Q: The target is a CheY-like receiver domain from a Pseudomonadota response regulator: MINVLIVDDDELFRAMLEEMVRREGYQVRAVTNGNEALLAIARQPPDLIITDILMPEKDGIELIAELAQRDSRIPIIAVSGGRRAISLEFNLESAALMGVRATLPKPFTRDALRRAIAEALQ

The starting binder is this nanobody: QVQLVESGGGLVQAGGSLRLSCAASESISSLGAMGWFRQAPGPEREFVATINIGDGITYYRNSVKGRFTISRDNAKNTVYLQMNNMKPEDTAVYYCAAVRKLTPYPFRPPRYWGQGTQVTVSS

With each chain numbered sequentially, how does it sit?

A: The structures, and every gain, loss or tie in binding, are computed rather than measured. Binder F37, T50, V99 and R111 surround target L97, on a helix. In CDR2, N52 hydrogen-bonds to target E93 and the backbone of target F90. In CDR3, F107 lies against target R115, A116 and E119 on another helix. Each step is compared with the reference, the best design so far.

Q: Take N52S, P106V and F107L, where P106 has no stable contact. Which way does affinity shift?

A: Likely upward, and this becomes the reference. S52 gives up the hydrogen bonds, L107 keeps the same partners, and V106 bonds backbone to backbone with target T103. Valine has the amide hydrogen that proline lacks, which may help, but no replacement is isolated.

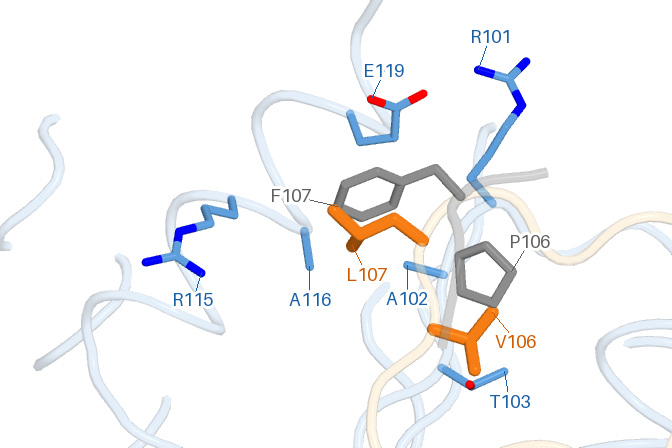
F107L and P106V near target T103, R115, A116 and E119, with old side chains gray, new ones orange and the target blue. In every panel, a dashed line is a polar contact in that particular model; the discussion ignores those that don't recur across predictions.

Q: Binder V99 contacts target E93, A96 and L97; Y105 contacts target L104 and A112; L107 contacts target R115, A116 and E119. Do V99A, Y105E and L107Q impair binding?

A: Yes, predicted binding is impaired. A99 keeps only target L97, E105 has no lasting partner, and Q107 trades its packing for a backbone bond to target T103. Lost nonpolar surface is a plausible cause.

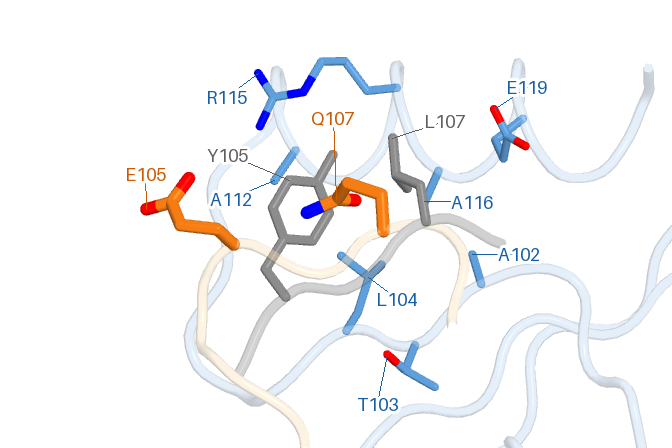
L107Q and Y105E near target L104, A112, R115 and E119.

Q: Binder A33 and V99 both meet target E93 and L97, while Y59 meets target I61 and M98. Does the A33Y, Y59N, V99Y variant hold on more tightly?

A: Seemingly not; its predicted grip loosens greatly, and no reliable pose emerges. The new tyrosines may crowd the helix, while asparagine removes an aromatic surface.

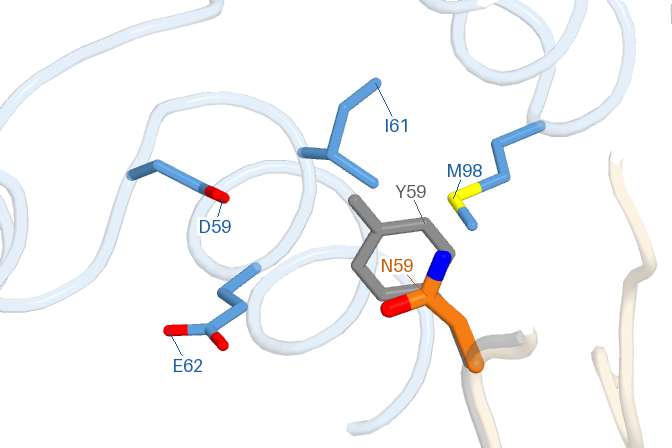
Y59N, overlaid on the reference pose, near target I61 and M98.

Q: Binder P104 rests on target P105. Is P104D neutral?

A: No, it is predicted to be very detrimental, leaving the pose uncertain. A charge may be poorly tolerated beside that nonpolar ring.

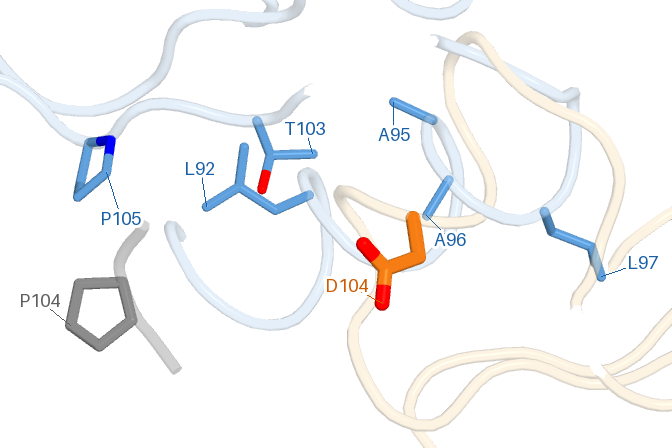
P104D, overlaid on the reference pose, near target T103 and P105.

Q: Binder A97 and A98 only graze target L97. Where do A97Q and A98L, with P104Q beside target P105, send affinity?

A: Likely far downward. Q97 gains packing against target L97, but binder R111 loses it. L98 remains marginal, and Q104 leaves target P105. The larger side chains may displace the loop.

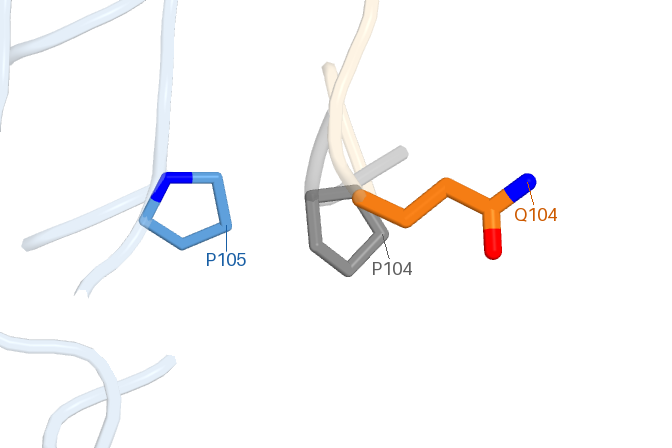
P104Q near target P105.

Q: Binder G32 brushes target E93, and T50 meets target L97. Binder R108 pairs backbones with target R101 and forms a salt bridge with target E119. Is binding impaired by G32K, T50V and R108T?

A: Yes, severely in the prediction, with no dependable pose. Threonine cannot keep the salt bridge, though the other replacements may share the blame.

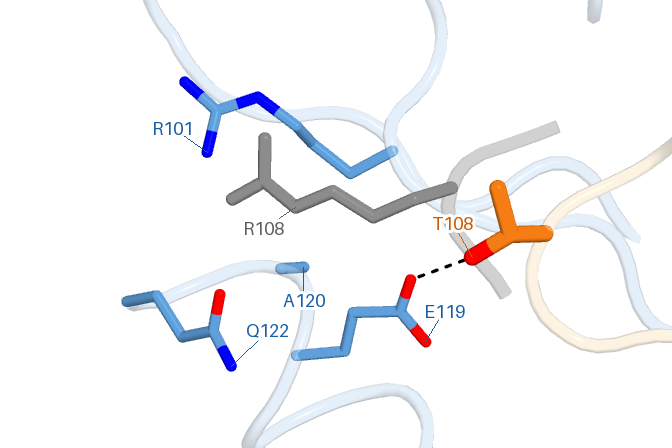
R108T near target R101 and E119.

Q: Binder L102 lies against target L92 and E93, its backbone bonding to the latter. Does L102N, with G32N by target E93 and Y59M by target I61 and M98, tighten the hold?

A: Seemingly not; the modelled hold is far weaker and the placement unclear. Two packing side chains change together, and either loss could matter.

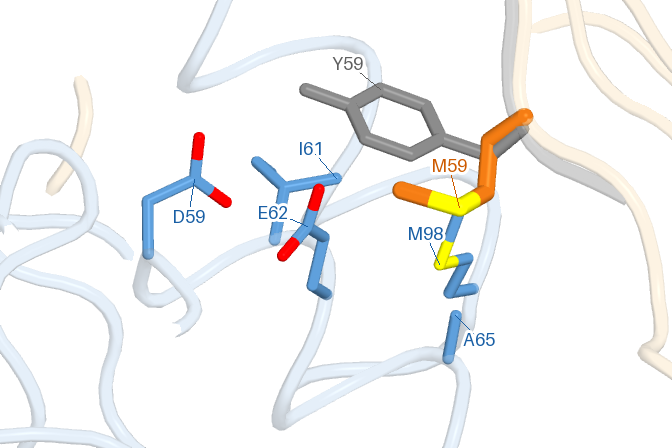
Y59M, overlaid on the reference pose, near target I61 and M98.

Q: Suppose G32N and L102N come instead with R100H, whose arginine skims target E93. Is that neutral?

A: No, it is computed to be strongly detrimental, again without a trustworthy pose. Binder Y59 is intact, so this drop does not require its loss.

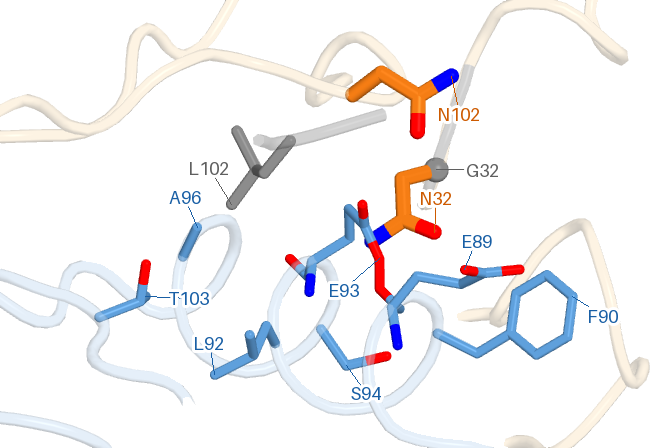
L102N and G32N, overlaid on the reference pose, near target L92 and E93.

Q: G32T and L102K alter the same neighbors of target E93, and Y105W enlarges the ring on target L104 and A112. Which way does affinity move?

A: Likely steeply downward. The binder cannot be placed with confidence, so contacts offer no explanation.

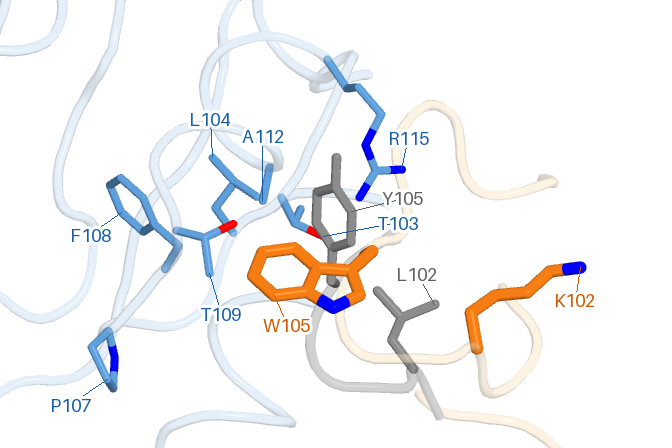
Y105W and L102K near target T103, L104 and A112.

Q: Does L102N alone, beside target L92 and E93, impair binding?

A: Yes, predicted binding falls. The backbone bond to target E93 survives, but the side-chain packing goes, suggesting that leucine's nonpolar bulk matters. The combinations containing L102N fall further, so their other replacements probably add harm.

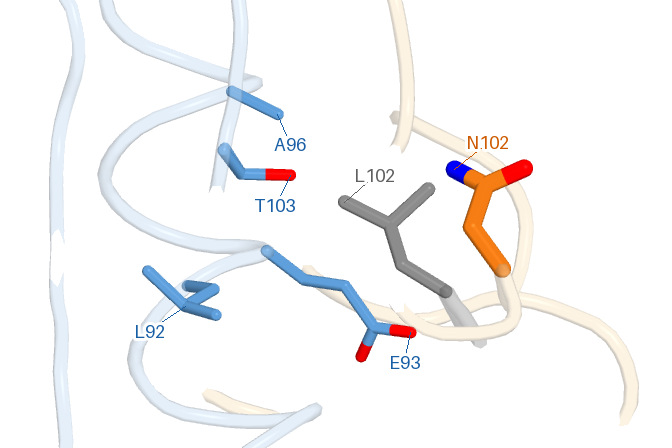
L102N near target L92 and E93.

Q: Binder A33 touches target E93 and L97, G35 just reaches target L97, and P104 meets target P105. Do A33Y, G35M and P104M give a tighter grip?

A: Seemingly not; the predicted grip is much looser, with no settled pose. Small residues may be needed to leave room for the target helix.

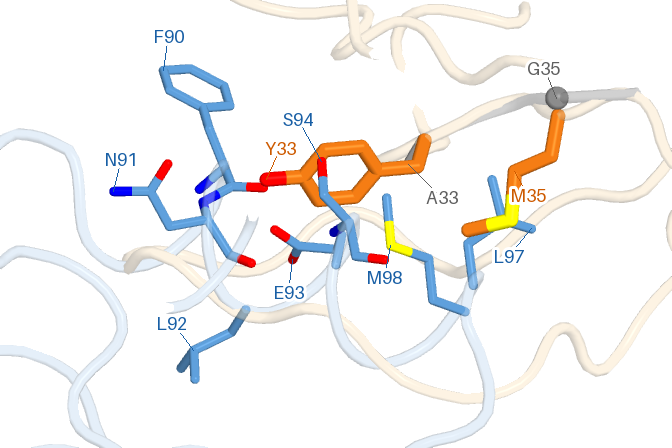
A33Y and G35M, overlaid on the reference pose, near target E93 and L97.

Q: L102K alone puts a positive charge where leucine meets target L92 and E93. Is it neutral?

A: No, it is detrimental as modelled. Lysine keeps the backbone bond but loses the packing and forms no salt bridge with target E93. A nearby opposite charge apparently does not ensure pairing.

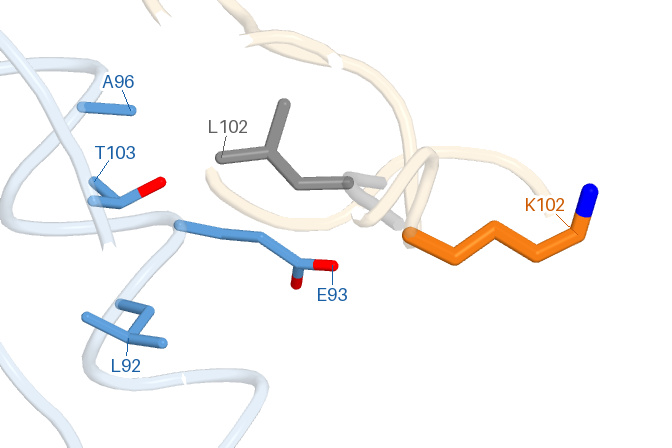
L102K near target L92 and E93.

Q: Where does L102Y, at that same contact, take affinity?

A: Likely downward. Tyrosine retains leucine's contacts and adds target E89 and P105, so the contacts do not explain the drop. Leucine's shape may simply fit better.

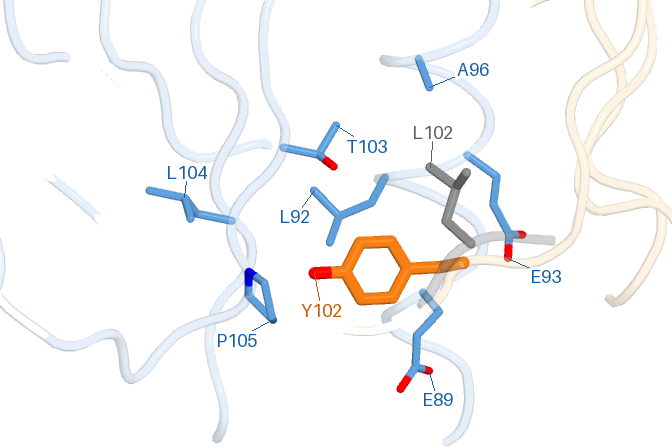
L102Y near target E89, L92, E93 and P105.

Q: Binder A98 grazes target L97, Y105 covers target L104 and A112, and R108 engages target R101 and E119. Do A98I, Y105K and R108Y impair binding?

A: Yes, predicted binding suffers greatly, and the pose is unresolved. Removing both the ring at 105 and the salt bridge at 108 could contribute.

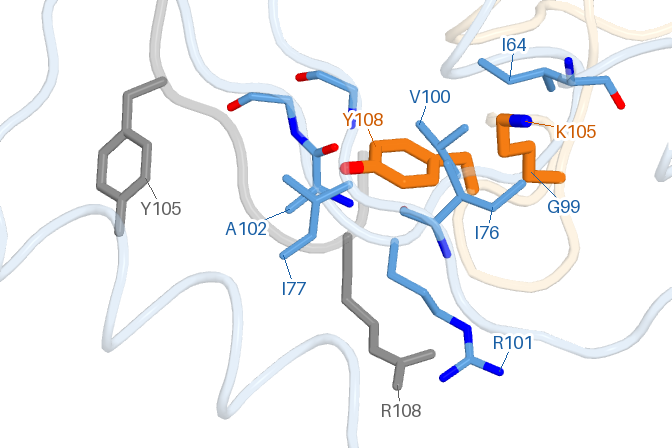
R108Y and Y105K, overlaid on the reference pose, near target R101 and T103.

Q: Binder I57 has no consistent target partner. Does the I57D variant hold on more tightly?

A: Seemingly yes; predicted binding improves, making this the reference. D57 forms a salt bridge with target K58, plausibly putting an idle position to use.

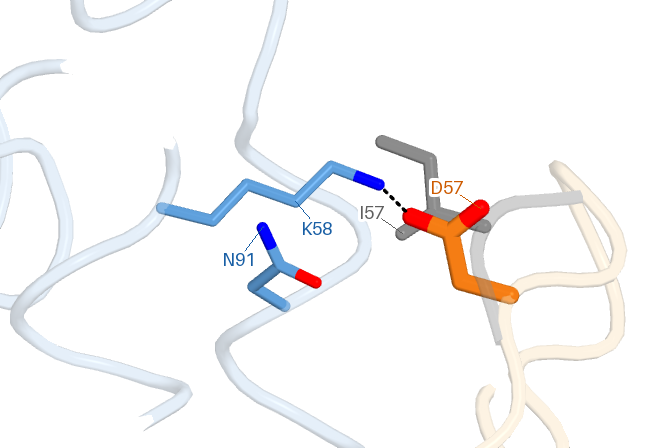
I57D near target K58 and N91.

Q: Binder Y105 now touches target L104, P105 and A112. Is Y105V neutral?

A: No, it is predicted to be highly detrimental. Valine keeps only target L104, probably being too short to span the patch from this loop position.

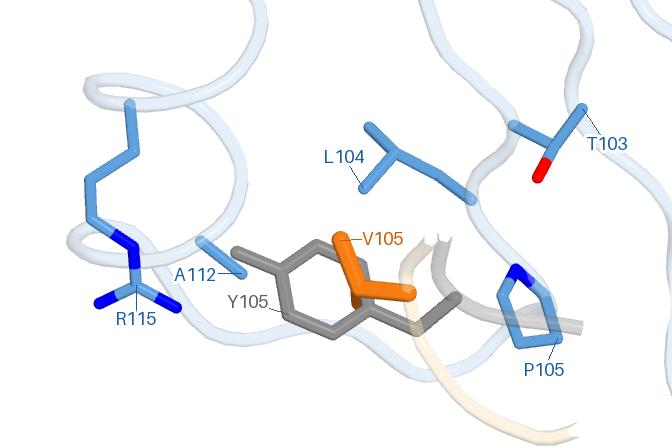
Y105V near target L104, P105 and A112.

Q: Binder G54 brushes target F90, G56 lacks a regular partner, and binder T103 skims target L92 and T103. Which way do G54S, G56D and T103E shift affinity?

A: Neither way; affinity is likely about unchanged, and the reference stays. The new side chains make little or no contact, which may explain the tolerance.

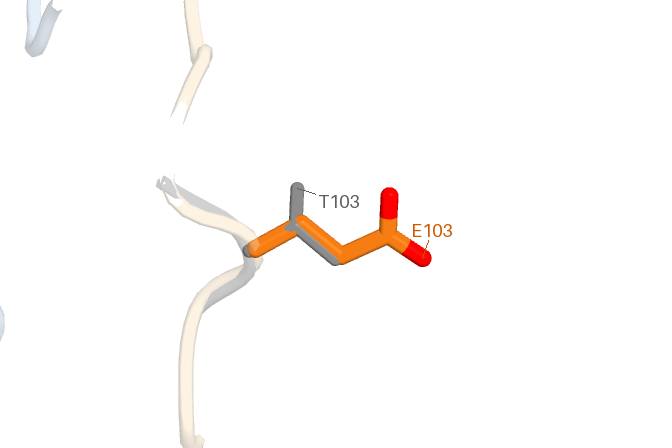
The binder's T103E, with no target residue close enough to draw.

Q: Binder P104 rests on target P105, and its backbone bonds to target T103. Is binding impaired by combining P104G with G54S, near target F90, and Y105V, on the target L104 patch?

A: Not at all; predicted binding is enhanced, and this becomes the reference. S54 has no stable contact, G104 makes only glancing ones, and V105 meets target L104. Elsewhere, binder A33 and T50 gain target F90, and binder F37 gains target M98. Since Y105V alone is harmful, context matters. Glycine's flexibility may let the binder reseat, but its effect is not separated from that of G54S.

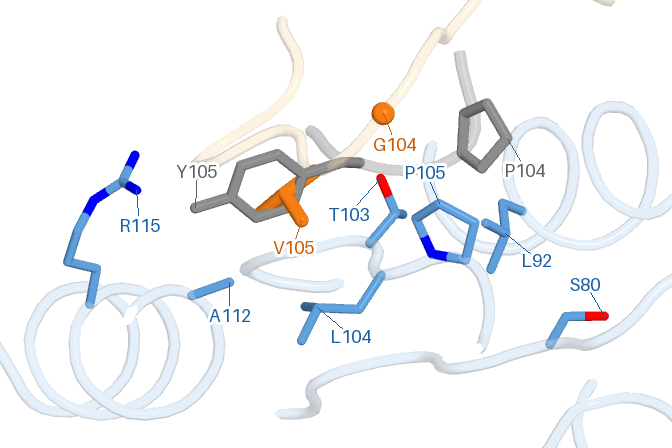
Y105V and P104G near target T103, L104 and P105.

Q: Which design is best overall?

A: This one, predicted to bind far better than the start, with a confidently modelled interface. It carries N52S, G54S, I57D, P104G, Y105V, P106V and F107L: QVQLVESGGGLVQAGGSLRLSCAASESISSLGAMGWFRQAPGPEREFVATISISDGDTYYRNSVKGRFTISRDNAKNTVYLQMNNMKPEDTAVYYCAAVRKLTGVVLRPPRYWGQGTQVTVSS

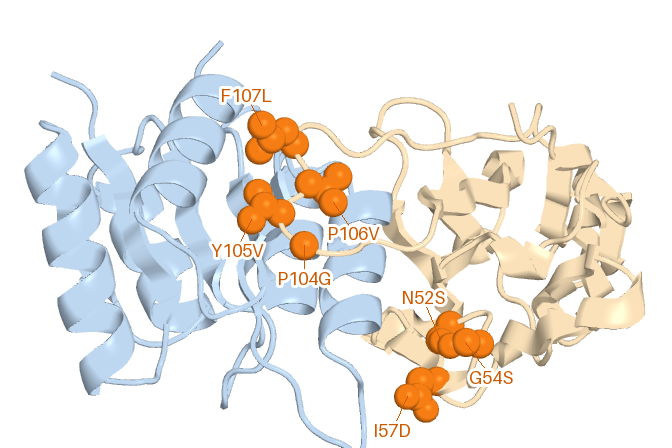
The whole final complex, with the target pale blue, the binder pale orange and changed side chains as orange spheres.

Q: What does this target want from a binder?

A: The predictions favor largely nonpolar cover for target F90, L97 and M98, supplied by binder A33, F37, F47, T50, Y59 and V99, with R111 also on target L97. In CDR3, they favor leucine at 102 against target L92 and E93, a backbone at 106 able to bond with target T103, leucine at 107 on the neighboring helix, and arginine at 108 for target E119. Aspartate is favored at binder 57, although in the final model it lies against target F90 and the salt bridge is no longer seen.

They disfavor asparagine, lysine or tyrosine at binder 102, aspartate at 104, and valine at 105 without its accompanying replacements. Bulk at binder 32, 33, 35, 97 and 98 also looks risky, though that evidence comes only from combined replacements.